Interviewer: The target is a bacterial zinc finger DksA/TraR C4-type domain-containing protein.

Target sequence: MIDAQKYKGRLEEELSKLEEELKSVGHINPKNPADWEASAPNMNVDKADKNEMADAIEEYETNTAVLKELEIRYNNVKKALKKIEDGTYGVCEISGEEIEEDRLNANPAARTCKNHIEEEVSLSS

Starting nanobody: EVQLLESGGGEVQPGGSLRLSCAASGFTFSRRIMSWYRQAPGKQREWVSTIGTSGSARYAESVKGRFTISRDNAKNTLYLQMSSLRAEDTAVYYCAKVNGLPERSGLGGFSWGQGTLVTVKP

Predicted complex (target, then binder):
């Protein structure tokens, strides 16, 4: 069994960093604390100026995409810390087998073994 | 089909010892992570100990130094040796196989036994 304490400090540090990054592009949904909503970009654009309006839309879309990626990482890190408490850290969610140590060394929040990396994005939080 | 059958529960005085067993069938026992959980009356089921395929073990903080998990792959049997038992250890103890599937039916990705009752009487 993988020694979960080896990874706990890294996961806690990553969680703090992700919270800071998420606050820069979004905020917690007050109805669902596990869900983050993107911050609206500058909305003081001249709607008759097509270039200014296109730039504002592009910035909002960029913030939304960044928020989604960060939210997934954040939720995976939170889940990994919960798994340490629940005794399931290092178990592949697809197969129930142990996740490889080199995979956990590279990504302590990995949810799957190497054979199921491509399926990891389909897992619900 | 997966079957897990716990045994070895009973009544014991504080400071006493018990050894729980879990007979497993329906899967390749030697290749699966196995765990013990427990549930006291009126409380949520809580993790006790987990043993990996290599025999490495982890323990909840409340049982470290008092409980020892082990496995016999030739007999498809999981064990929990409990010593220095306390009143707060009173619970139904469950053998669990982690399936690695997303949560189903509210029991999560586990296969459970029926449990064995451990009572520590003052």
């Amino acid at each position: 069994m993988i020694d979960a304490q080896k990874y706990k400090g890294r996961l806690e540090e990553e969680l703090s960093k992700l919270e800071e990054e998420l606050k820069s592009v979004g905020h917690i949904n007050p109805k669902n604390p596990a869900d983050w909503e993107a911050s609206a970009p500058n909305m003081n654009v001249d709607k008759a100026d097509k270039n200014e309006m296109a730039d504002a839309i592009e910035e909002y879309e960029t913030n939304t995409a960044v928020l989604k990626e960060l939210e997934i990482r954040y939720n995976n890190v939170k889940k990994a810390l919960k798994k340490i408490e629940d005794g399931t850290y290092g178990v592949c969610e697809i197969s129930g087998e142990e996740i490889e140590e080199d995979r956990l060394n590279a990504n302590p929040a990995a949810r799957t073994c190497k054979n199921h990396i491509e399926e990891e994005v389909s897992l619900s939080s | 089909e997966v079957q897990l059958l716990e045994s070895g529960g009973g009544e014991v005085q504080p400071g006493g010892s018990l050894r729980l067993s879990c007979a497993a069938s329906g899967f390749t026992f030697s290749r699966r992570i196995m765990s013990w959980y427990r549930q006291a009356p009126g409380k949520q089921r809580e993790w006790v100990s987990t043993i990996g395929t290599s025999g490495s073990a982890r323990y909840a903080e409340s049982v470290k130094g008092r409980f020892t998990i082990s496995r016999d792959n030739a007999k498809n049997t999981l064990y929990l040796q409990m010593s220095s038992l306390r009143a707060e250890d009173t619970a139904v103890y469950y053998c669990a196989k982690v399936n690695g599937l997303p949560e189903r039916s509210g029991l999560g990705g586990f296969s459970w036994g029926q449990g064995t009752l451990v009572t520590v009487k003052p």

All structures and changes in binding here are computed, not measured.

What do the binder replacements R58→Q and G109→R do, numbering sequentially along each chain?

Designer: The variant ranks better and becomes the running best. In CDR2, arginine 58 lies against target M1 and A4, while the shorter, neutral glutamine keeps only A4. Position 109, in CDR3, makes no lasting contact before or after, so the contacts don't explain the gain.

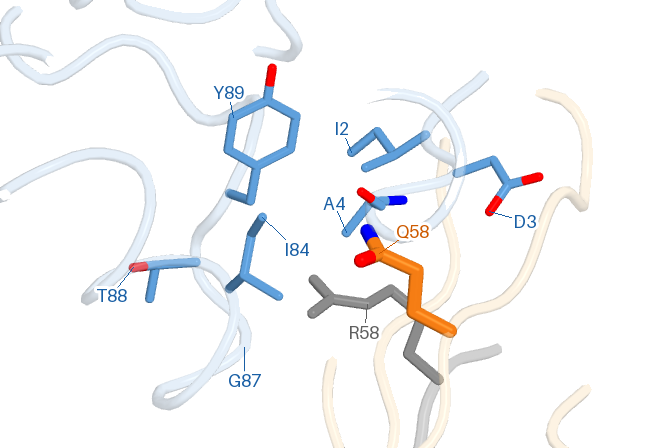
R58→Q is shown with the old side chain gray, the new one orange, and target residues including A4 and I84 blue. Each close-up shows one of several predicted models, with close polar atoms joined by dashes; the text counts only contacts that most of the models share.

Interviewer: What about S54→F with Q58→M, both in CDR2?

Designer: Predicted affinity rises, and both carry forward. Methionine still meets target A4, and its nonpolar chain may suit that alanine better. Serine 54 grazes target M1, whereas phenylalanine finds no stable partner. Binder I33 and V98 also pick up target G90 and T88 respectively, so the cause is uncertain.

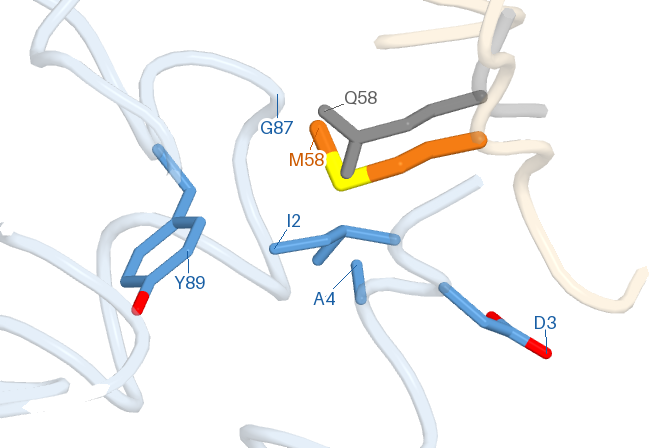
Q58→M appears with target I2, A4 and Y89.

Interviewer: How do G52→H and S56→W fare?

Designer: They rank far worse, despite new CDR2 contacts. Glycine 52 only brushes target E98, while histidine hydrogen-bonds to it and to the Y89 backbone. Tryptophan extends serine's contact with target M1 through to A4, also bonding to the I2 backbone. Fitting both rings may carry a cost, but the contacts don't reveal one.

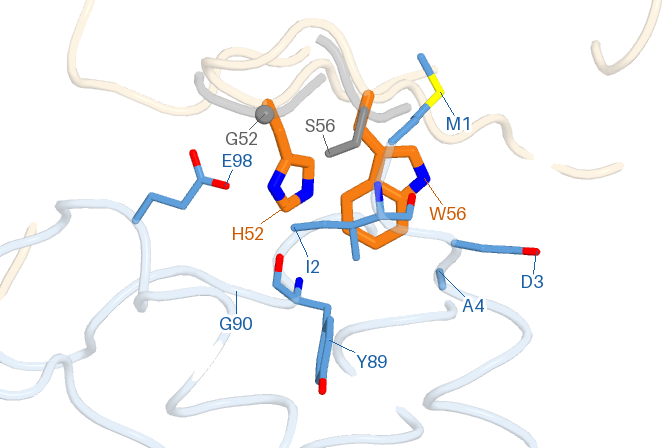
G52→H and S56→W appear with target M1 through A4, Y89 and E98.

Interviewer: And S35→D with N99→D?

Designer: Predicted affinity falls sharply, and no reliable binding arrangement emerges. S35 in CDR1 lightly touches target G87, and N99 in CDR3 does the same at G96. This stretch of the target is rich in acidic residues, so it plausibly repels the added negative charges.

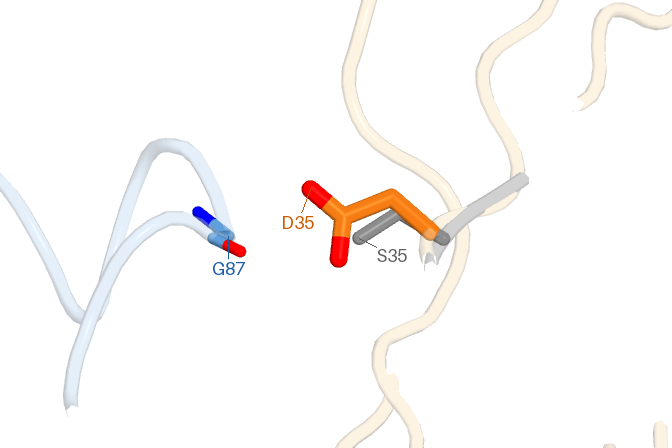
S35→D is overlaid on the earlier pose beside target G87.

Interviewer: What happens with G100→I and R109→L in CDR3?

Designer: This is expected to be a much weaker binder, with no dependable placement. Glycine 100 skims the target loop from C92 to G96, where a branched side chain may not fit. In the running best, R109 now hydrogen-bonds to target T88, which leucine's side chain cannot do.

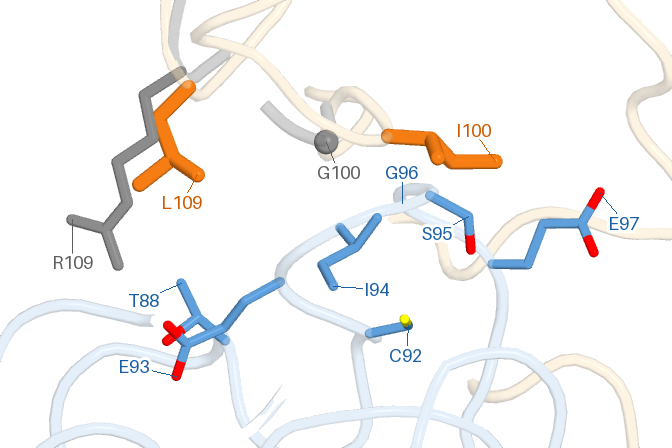
G100→I and R109→L are overlaid on the earlier pose with target T88 and C92 through E97.

Interviewer: Where do I33→Y and M58→L rank?

Designer: Far below the running best, and their docking is uncertain. I33 in CDR1 nestles against target G90, V91 and E98, a spot that may be too tight for tyrosine. Leucine also puts a branched chain where flexible methionine meets target A4, so either could contribute.

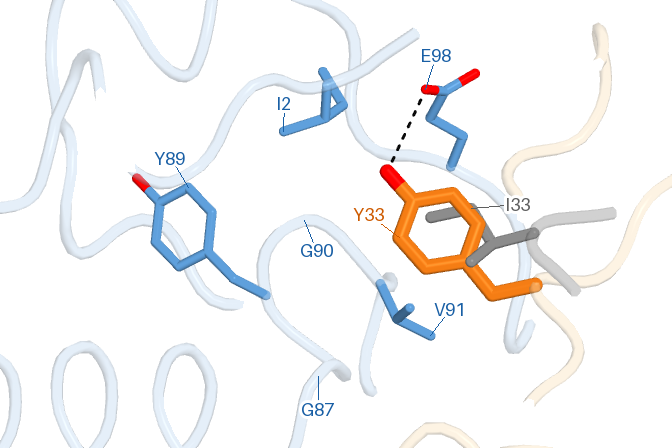
I33→Y appears with target G90, V91 and E98.

Interviewer: What comes of F54→S with P102→L?

Designer: The variant is superior by the score and becomes the running best. Proline 102 in CDR3 has no lasting contact, but leucine rests against target I94 and forms a backbone hydrogen bond with it. Unlike proline, leucine has a backbone NH to donate, which may help the loops pair.

The restored serine 54 grazes target E98, where phenylalanine has no steady partner, and may contribute too. The gain comes despite binder R32 losing its bond to the target's S95 backbone and binder R104 its salt bridge to E119.

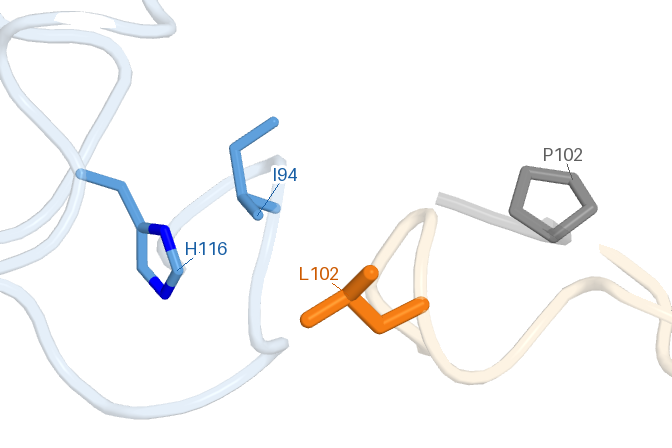
P102→L appears with target I94 and H116, the old binder overlaid on the new pose.

Interviewer: How about Y59→W and V98→Q?

Designer: The ranking is about level, so neither is kept. In CDR2, tryptophan gives up tyrosine's contact with target M1. In CDR3, glutamine preserves valine's packing against target T88 and V91 and adds a hydrogen bond to the T88 backbone. The effects may cancel, or both may be small.

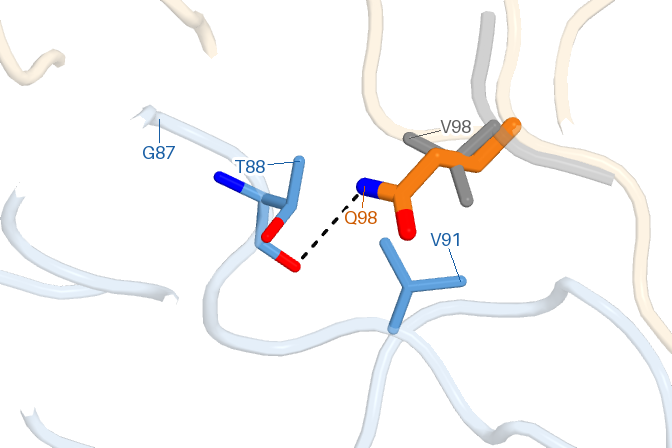
V98→Q appears with target G87, T88 and V91.

Interviewer: What do T53→D and L101→H do?

Designer: They are predicted to diminish binding greatly, leaving no trustworthy pose. T53 in CDR2 hydrogen-bonds to target E98 through both backbone and side chain, so aspartate would put like charges together. L101 in CDR3 pairs with the backbone of target E93 and I94 and leans on I94, a nonpolar contact that histidine may serve poorly.

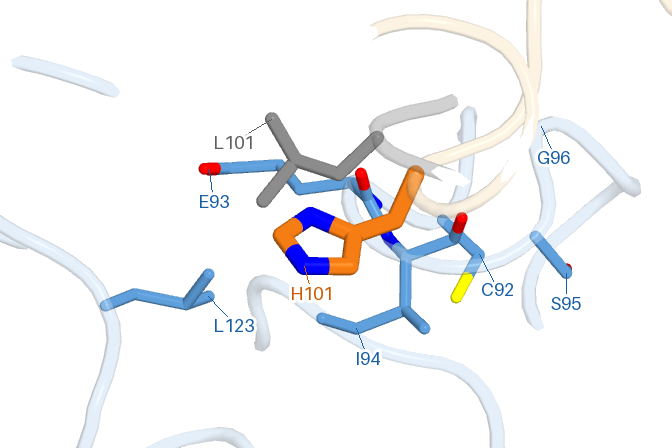
L101→H is overlaid on the earlier pose with target E93, I94 and L123.

Interviewer: And R32→F with I33→A, in CDR1?

Designer: That variant is far inferior by the score, and it docks differently. Arginine bonds to the target's G96 backbone and lies along G96 and E97, while phenylalanine holds nothing steadily. Alanine touches target G87 instead of isoleucine's G90, V91 and E98. Losing a hydrogen-bond donor and nonpolar bulk together may unseat the loop.

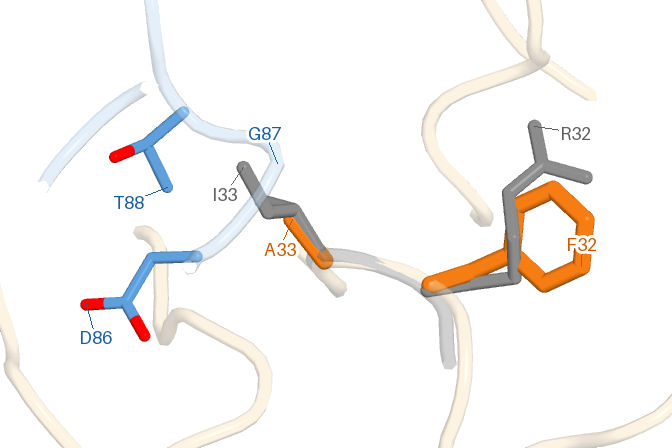
R32→F and I33→A appear with target D86, G87 and T88, the old binder overlaid on the new pose.

Interviewer: What is the result of I33→R and V98→Y?

Designer: A steep fall in predicted affinity, with no well-defined complex. Both original side chains touch target V91, forming a compact nonpolar patch. A long, charged arginine and a broad tyrosine ring probably crowd it, though their effects can't be separated.

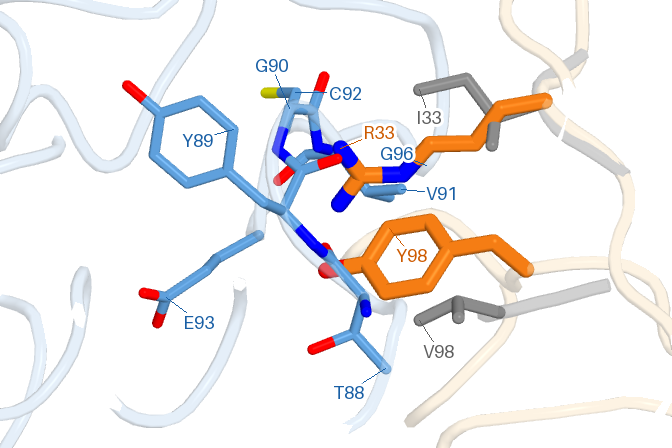
I33→R and V98→Y are overlaid on the earlier pose with target T88, G90 and V91.

Interviewer: How do R31→K and L102→M compare?

Designer: Predicted affinity is essentially unchanged, and the running best stands. In CDR1, arginine's salt bridge to target E97 gives way to lysine's glancing contact with E97 and E98. Methionine keeps leucine's backbone bond and packing at target I94, suggesting either nonpolar chain can serve. Binder S56 also gains contact with target M1.

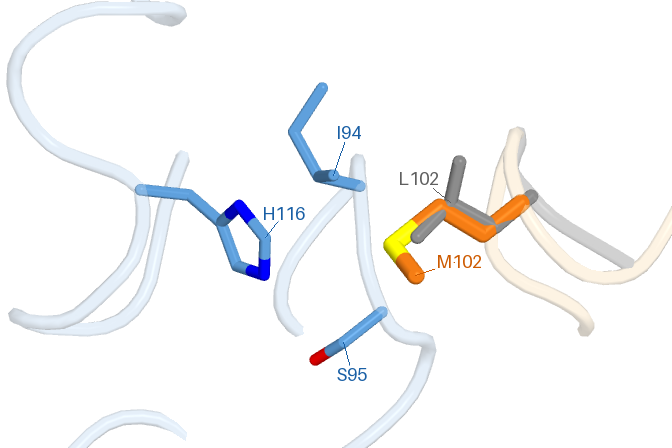
L102→M appears with target I94, S95 and H116.

Interviewer: What about R32→A with T53→L?

Designer: The pair ranks much worse and cannot be placed reliably. Alanine lacks arginine's reach toward target G96 and E97, and leucine lacks the hydroxyl that threonine offers target E98. Removing these polar groups probably weakens the hold on this acidic loop.

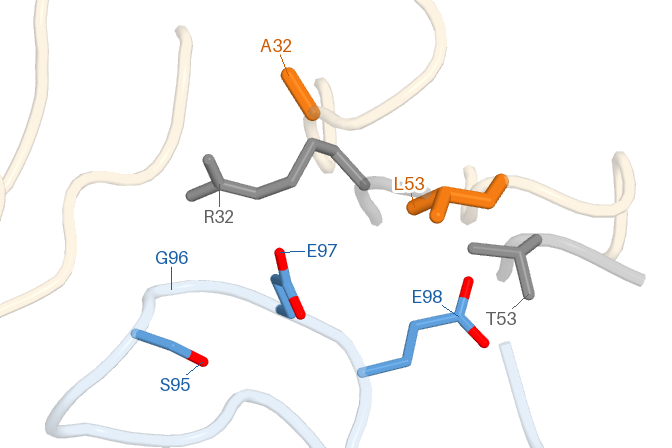
R32→A and T53→L appear with target S95 through E98.

Interviewer: And M58→N with L101→R?

Designer: A far weaker binder is expected. Asparagine trades methionine's packing against target A4 and I84 for hydrogen bonds to the I2 and A4 backbones. Arginine 101 retains the backbone pairing with target E93 and I94 but loses the packing on I94. Among other shifts, binder R32 leaves target G96 and E97 for S95. The new polar bonds seem a poor substitute for nonpolar contact.

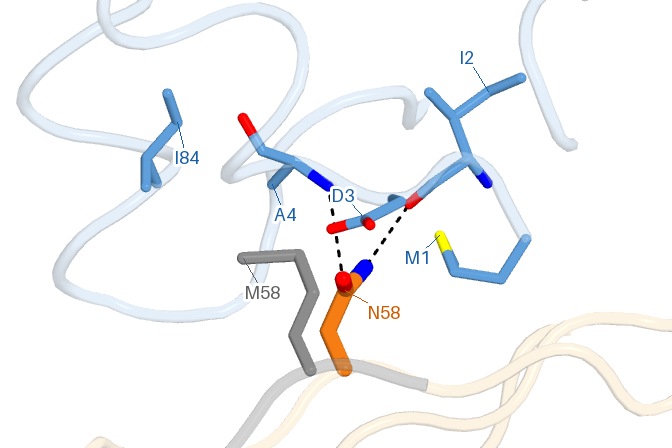
M58→N appears with target I2, A4 and I84.

Interviewer: How does T53→F with M58→F turn out?

Designer: It is markedly inferior by the score, with an uncertain pose. Phenylalanine 53 cannot reproduce threonine's side-chain bond to target E98. At 58, a rigid ring may fit against target A4 and I84 less readily than methionine, but the loss could come from position 53 alone.

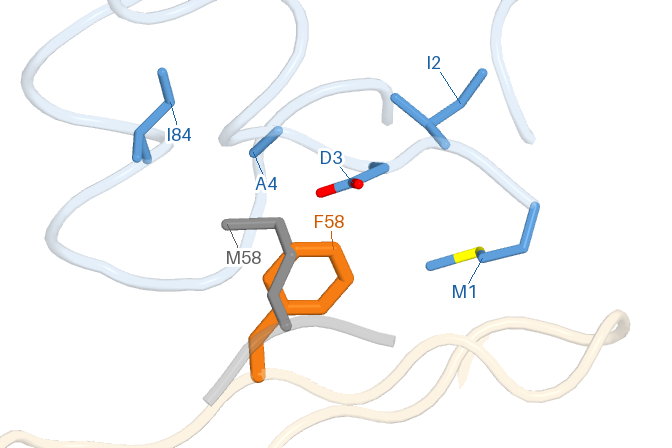
M58→F appears with target M1, A4 and I84.

Interviewer: What happens with L102→I and F110→L in CDR3?

Designer: Predicted affinity drops a long way. Isoleucine loses leucine's backbone bond and packing at target I94, merely brushing E93, I94 and L123. Its branch next to the backbone may hinder pairing. Leucine 110 loses phenylalanine's contact with target T88. Binder R32 again shifts to target S95, and new contacts between binder S56 and target M1 don't compensate.

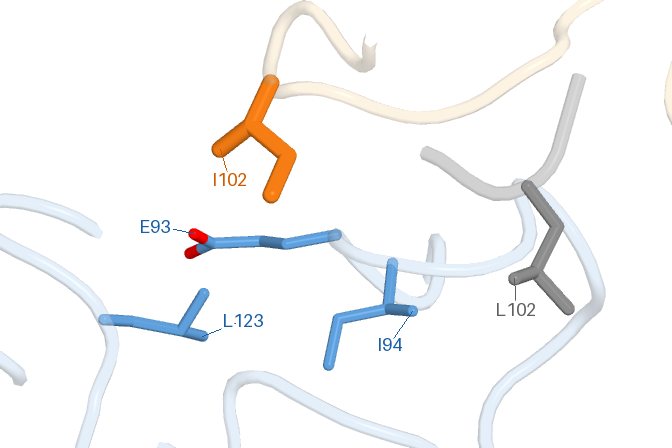
L102→I appears with target E93, I94 and L123, the old binder overlaid on the new pose.

Interviewer: What do T50→H and R109→K give?

Designer: They are predicted to diminish binding severely, with no convincing placement. T50 in CDR2 hydrogen-bonds to the target's G87 backbone, where histidine may be too large. R109 forms a salt bridge with target D86 in the running best, and lysine keeps the charge but alters the reach and bonding geometry.

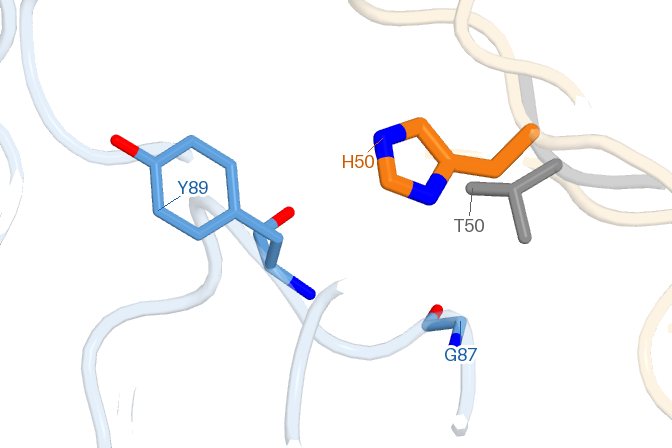
T50→H appears with target G87 and Y89.

Interviewer: Which design ranks best overall?

Designer: The one carrying R58→M, P102→L and G109→R relative to the start, with serine restored at 54. It ranks far better than the starting nanobody, and its interface is predicted with confidence.

Its sequence is: EVQLLESGGGEVQPGGSLRLSCAASGFTFSRRIMSWYRQAPGKQREWVSTIGTSGSAMYAESVKGRFTISRDNAKNTLYLQMSSLRAEDTAVYYCAKVNGLLERSGLGRFSWGQGTLVTVKP

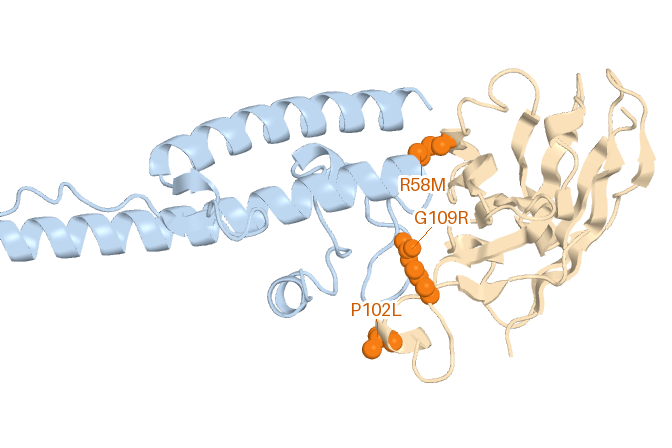
The whole complex shows the target in pale blue and the binder in pale orange, with side chains that differ from the start as orange spheres.

Interviewer: What does this target want from a binder?

Designer: The predictions favor nonpolar side chains of the appropriate shape: I33 and V98 against target V91, methionine at 58 against target A4 and I84, and F110 against target T88. Binder L101 and L102 combine backbone pairing with packing at target I94, and methionine appears acceptable at 102.

Around that core, they favor hydrogen-bond donors and positive charges. Small threonines at binder 50 and 53 meet target G87 and E98, while arginines at 31, 32 and 109 reach target E97, G96 and D86 respectively. The binder's framework adds Y37 and W47 near target D86, though no variant tests them.

Because the replacements come in pairs, rules for single positions are inferences. Still, the predictions argue against adding acids near the acidic loop, putting bulky residues at binder 33, 50, 52 or 100, giving up threonine at 53, or exchanging nonpolar packing for extra hydrogen bonds.